# Designing a minibinder against a helical patch of flavodoxin

The surface we'll be looking at belongs to flavodoxin: a helical stretch rich in aromatic side chains and methionines, with a tryptophan on a nearby loop. Covering it was an 84-residue minibinder.

Here is the target: MKAIVVYYSFEGNTKLIAQTISNTIDADIEELKPKKEIESKGFMKYLWGGSQVMMKKSPELFPLNKNAEDYDIIFIGTPIWAWTYAPPIRTFLENSNISNKKIALFSCHEGQNGKTFSHFKDKLKNNIFLGEIDFFAPLKSNKEISVTQAKDWAKEMLTKAK

And here is the starting binder: QHMSRAEAEKLIRLARRLARLAKRRGRAKGASRPAGFGPTETADSVLRRFERAIRRYARGEISERTLKAELFHFLRYMVELQDA

Modelled complex:
């Protein structure tokens, strides 16, 4: 049973969790890298991030090294922007033909998860959803706790996939 | 920490575009007024409140923390209206 972690990370929170999952279960890992990132300085980043979600932007990504369709279990991780998944995830989902796979979802936020997981399920409905988990600001708040939770959750998802 | 007048105007133009988009999408879905907002709050009044906050911040009259709270109020309204 082959597993991959596909994620987008803006400030490193989602990257920490994705790397933890990959290392824990020996899964492959793929970072989604948009060719043009939003402005990260000052207040502008908050409105620009929210605007990209509201406008339903699908930013162009650098080429992926792995094809998620080759895996049996796909972990998908995202920061929460405007109460849903970030625009690079939208591009990934639109460019992928993921069906009849086992899916596990994770998110990072500084507030609330919103409708993120329901939006994933709407886009990936011909799949088996193993579970979902959200993390509050793992780099700033509770890094050791978040890492432990990610390890335990990843093992749980692998067990459920069998 | 201030933004320039030009930056403030750019943000206001973007906020106006987002409000128009949310109103258009909300009308297409027959959306109700977003929950958790006052009965007199409309897309236009919420937009004007955010515009005022941007201008006050650019003039140094409010903190970045306050402007961030105003942004989340604006975005919550518009996202809920759009997706209702």

Every structure and outcome you'll meet was computed, and no affinity was measured. In each round, a script made one or two mutations in the running best, and the variant was compared with it.

## Helix 1 and the middle of the patch

At the start, the binder's helix 1 lay along the target's Met44, Leu47, Trp48, Ser51, Met54 and Met55, while its helix 3 reached from the target's Phe43 to Trp83.

Round 1 changed the binder's Leu18 to Glu and Arg76 to His, and the variant was flagged as probably far looser than the starting design. Leu18 had rested against the target's Ser51 and Met54, and Arg76 against its Trp83. Afterward, the binder could not be placed reliably. Burying a carboxylate is costly, which makes Glu18 a suspect, but the two mutations came together.

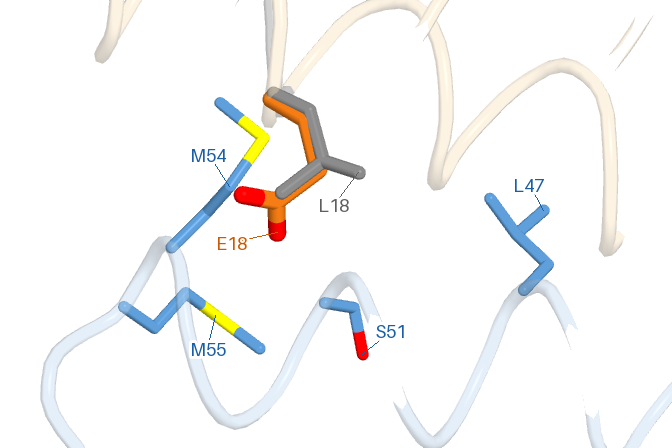
Leu18 to Glu, overlaid on the earlier pose near the target's Leu47, Ser51, Met54 and Met55, with the old side chain gray, the new one orange and target residues blue. Only one of the repeated predictions is pictured each time, with dashes for its possible hydrogen bonds; the text follows the consensus of the predictions, so the two can differ.

In round 2, with Leu14 to Lys and Leu18 to Glu, predicted binding strength shrank sharply. Leu14 had touched the target's Leu47, Trp48 and Ser51, so both leucines had faced uncharged surface. Again no convincing pose emerged, plausibly because the new charges would shed water and get little in return.

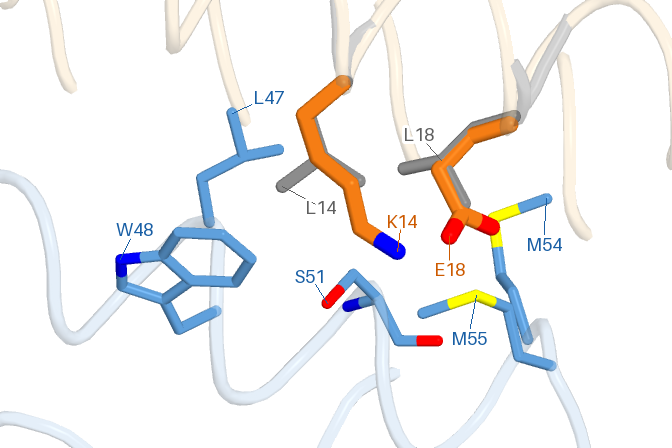
Leu14 to Lys and Leu18 to Glu, overlaid on the earlier pose beside the target's Leu47, Trp48, Ser51 and Met54.

Round 3 tried Leu14 to Trp and Leu18 to Ser. In silico, affinity fell far below the running best, with no dependable pose. Notice that no charge was added. Tryptophan may have crowded the target's Leu47 and Trp48, or serine may have left Met54 poorly covered; we can't separate the two.

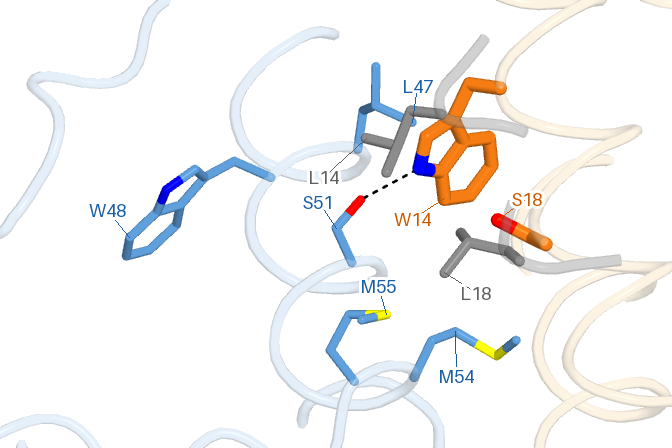
Leu14 to Trp and Leu18 to Ser, with the target's Leu47, Trp48, Ser51 and Met54.

## Helix 3 and the aromatic rings

In round 4, Lys68 to Met boosted predicted binding. The lysine, on helix 3, had lain against the target's Phe43 and Tyr46 and hydrogen-bonded to Tyr46. Methionine gave up that bond but stayed against both rings. Elsewhere, the binder's Phe50 reached the target's Phe43, and its Leu75 reached the target's Gly50. A flexible, uncharged chain may have let this neighborhood settle more closely. The Met68 design became the running best.

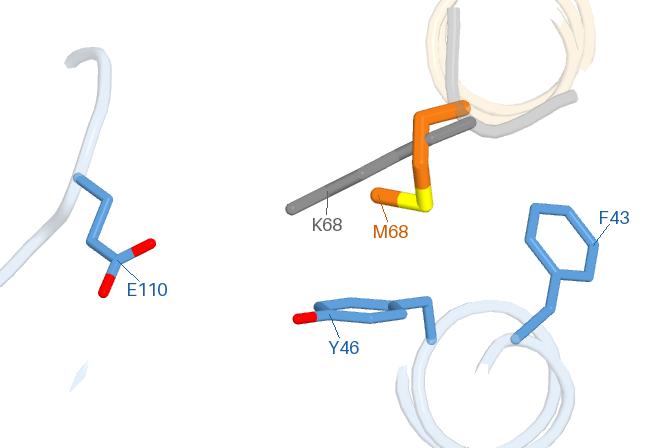
Lys68 to Met, with the target's Phe43, Tyr46 and Glu110.

In round 5, the computed effect of Arg76 to Phe was neutral. Both side chains leaned on the target's Trp83, although the binder's Leu75 slipped off the target's Gly50. Arginine's flat guanidinium and a phenyl ring can each lie against an indole, which may explain the tie. Arg76 stayed.

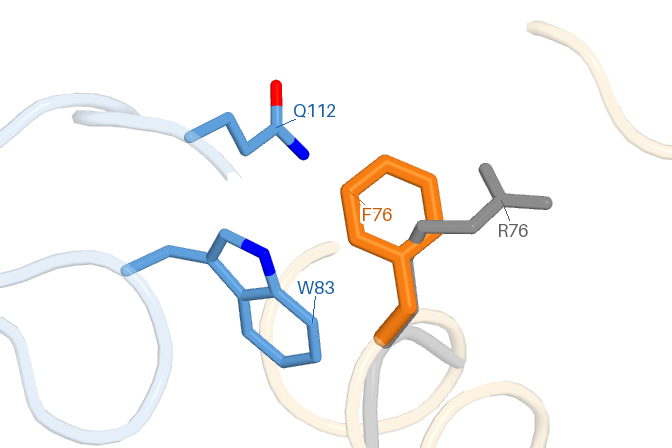
Arg76 to Phe, with the target's Trp83 and Gln112.

## Along helix 1 and around its edges

Round 6 set Leu18 to Met against the target: no predicted effect. Methionine kept the leucine's contacts with the target's Ser51 and Met54 and also touched Leu47. A nonpolar chain of similar size apparently did the same job, and Leu18 remained.

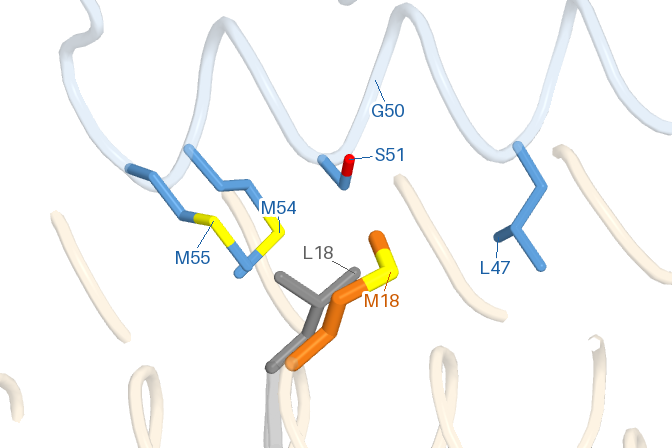
Leu18 to Met, with the target's Leu47, Ser51 and Met54.

Round 7 paired Leu14 to Ser with Asp83 to Glu, and was flagged as probably looser than the running best. Serine left the target's Leu47, Trp48 and Ser51 and touched only Met44. At the end of helix 3, Asp83 had grazed the target's Lys56, and Glu83 grazed its Lys115 instead. The binder picked up some contacts with the target's Phe43 and Met54, but its Phe50, Leu71 and Leu75 each lost a partner. Losing the leucine's bulk seems the likelier cause, though it wasn't tested alone.

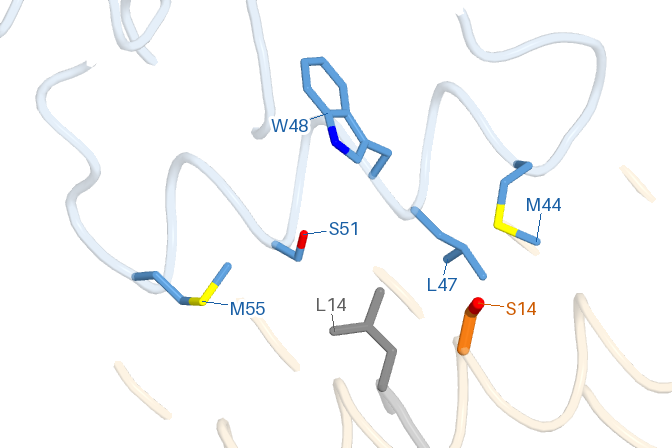
Leu14 to Ser, with the target's Met44, Leu47, Trp48 and Ser51.

For the round 8 variant, Glu7 to Arg with Glu64 to Asp, predicted binding strength held steady. The glutamates, on helices 1 and 3, had only brushed the target's Met44 and Phe43, respectively, and neither replacement kept a lasting contact. The binder's Phe50 also left the target's Leu47. These rim contacts probably contributed little, and neither mutation was kept.

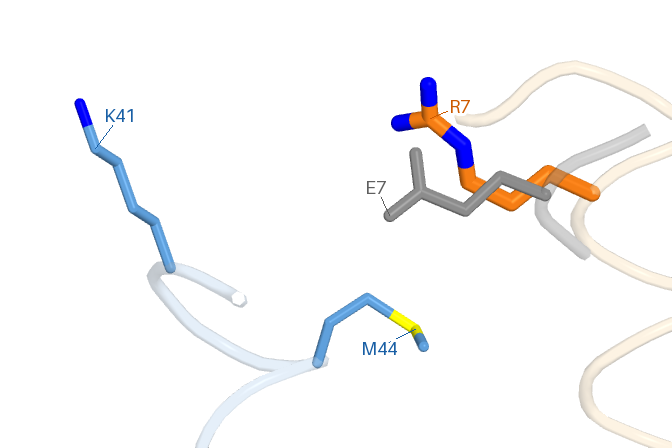
Glu7 to Arg, with the target's Lys41 and Met44.

Round 9 brought Leu14 to Asp and Leu18 to Ala. Modelled affinity dropped far below the running best, and no trustworthy pose remained. A short acid and a methyl group presumably couldn't cover the stretch from the target's Leu47 to Met54 as the leucines had.

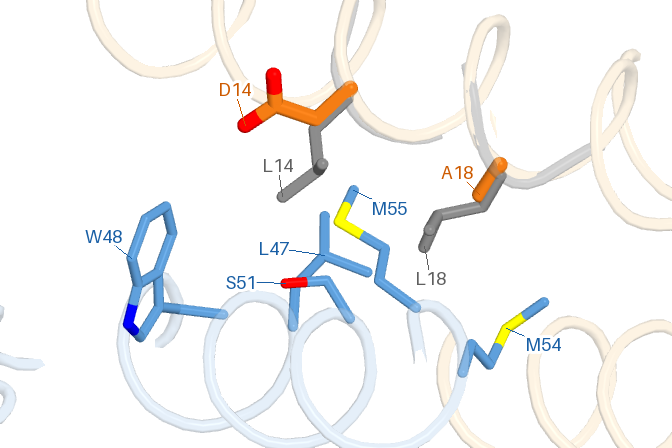
Leu14 to Asp and Leu18 to Ala, overlaid on the earlier pose beside the target's Leu47, Trp48, Ser51 and Met54.

In round 10, Thr40 to Arg did not alter predicted binding. This position sat in a binder loop, and neither side chain held any contact with the target, so the added charge likely just faced water. Thr40 stayed.

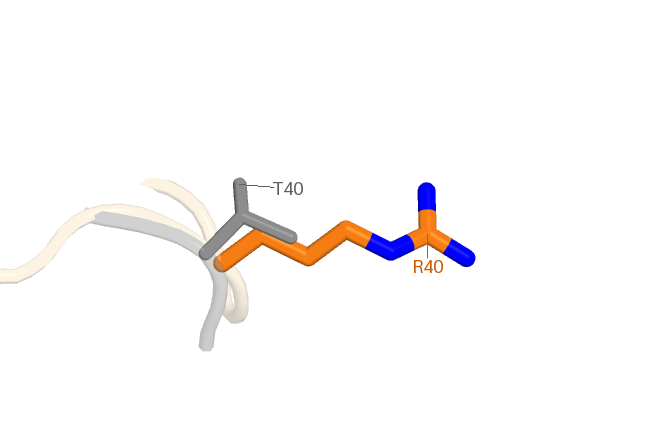
Thr40 to Arg, with no target residue near enough to draw.

In round 11, the computed effect of Leu11 to Trp was favorable. This helix 1 leucine had touched the target's Phe43, Met44 and Leu47; tryptophan kept Met44 and Leu47 and let go of Phe43. So the contacts alone don't explain the gain, though a broad indole may bury more of those nonpolar side chains. Trp11 joined Met68 in the running best.

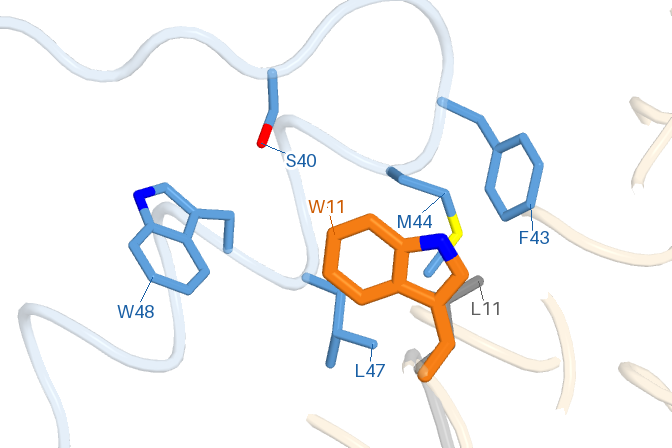
Leu11 to Trp, with the target's Phe43, Met44, Leu47 and Trp48.

Round 12 moved next door, to Lys10 to Arg, which had no predicted effect. One positive side chain replaced another, and neither engaged the target steadily. Lys10 was retained.

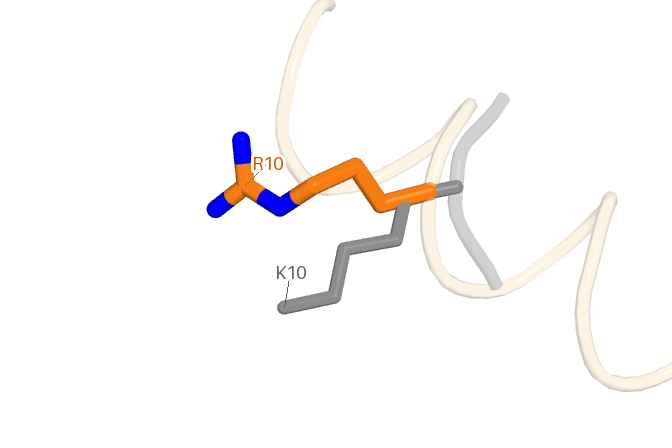
Lys10 to Arg, with no target residue within drawing range.

## Around the target's Phe43 and Met54

Round 13 changed Met68 back to Lys, and was flagged as probably indistinguishable from the running best. Methionine had touched the target's Phe43 and Tyr46, whereas this lysine touched only Phe43. Compare that with round 4: methionine's advantage didn't show with Trp11 present, so it may depend on context. The contacts don't tell us why. Met68 stayed.

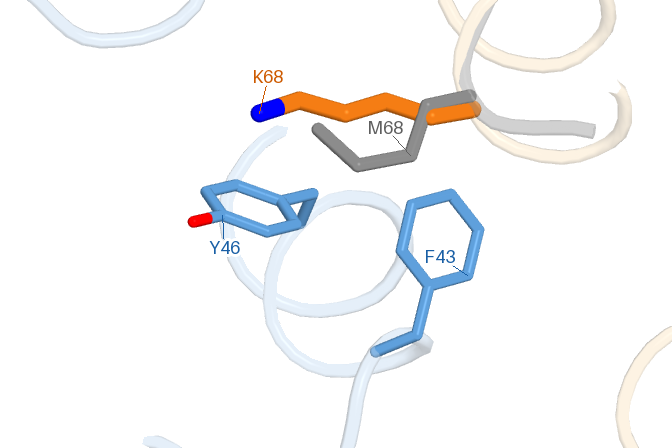
Met68 to Lys, with the target's Phe43 and Tyr46.

For round 14's variant, Arg56 to Asp with Leu67 to Val, predicted binding strength grew. The binder's position 56, on helix 2, had no stable target contact before or after. On helix 3, valine sat against the target's Phe43 just as leucine had. A smaller side chain might fit that ring better, or the charge reversal might act indirectly, but the contacts don't settle it. Both mutations entered the running best.

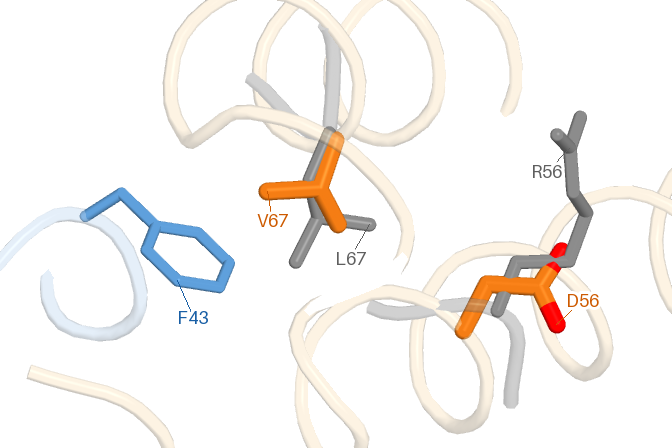
Leu67 to Val and Arg56 to Asp, with the target's Phe43.

Round 15 tried Arg25 to His, and in silico, affinity was on par with the running best. This helix 1 arginine had hydrogen-bonded to the backbone of the target's Met54 and leaned on its Lys56. Histidine did neither, but the binder's Gln82 formed a hydrogen bond to that same backbone residue, perhaps compensating. Arg25 stayed.

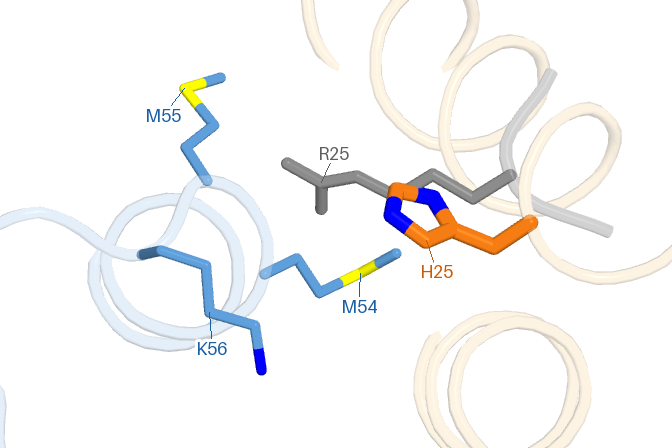
Arg25 to His, with the target's Met54, Met55 and Lys56.

## What this surface asks of a binder

The best design overall came from round 14 and carried Leu11 to Trp, Arg56 to Asp, Leu67 to Val and Lys68 to Met. It was predicted to bind far better than the start, with a confidently modelled interface in which Trp11 also touched the target's Trp48.

Here is its sequence: QHMSRAEAEKWIRLARRLARLAKRRGRAKGASRPAGFGPTETADSVLRRFERAIRDYARGEISERTVMAELFHFLRYMVELQDA

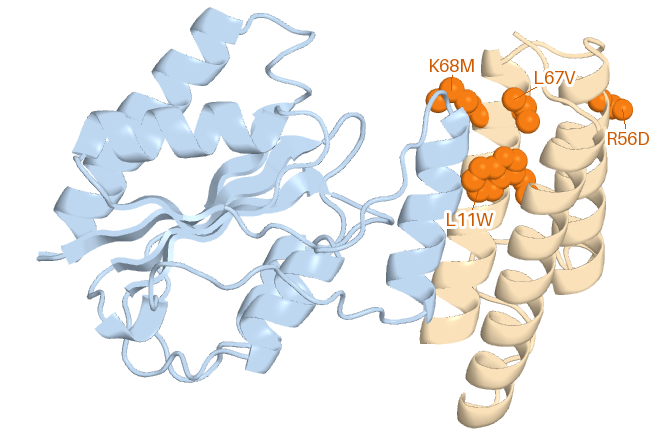
The whole final complex, with the target pale blue, the binder pale orange and the side chains that differ from the start as orange spheres.

So what should you take home? The predictions favored nonpolar cover along the target's helical patch. On the binder's helix 1, that meant tryptophan at 11 over the target's Met44 and Leu47, leucine at 14, and leucine or methionine at 18 against its Ser51 and Met54.

On helix 3, they favored Val67, as tested alongside Asp56, and, less consistently, Met68 around the target's Phe43 and Tyr46. The binder's Leu71, Leu75, Met78 and Val79 extended that nonpolar face toward the target's Met54 and Trp83, though they were never varied. Position 76 accepted either arginine or phenylalanine against Trp83.

Swaps at binder positions 7, 10, 25, 40 and 64 made little predicted difference. What the predictions warned against was giving up the leucines at 14 and 18 for charged, small or much bulkier side chains: every such variant fared worse, although each carried two mutations.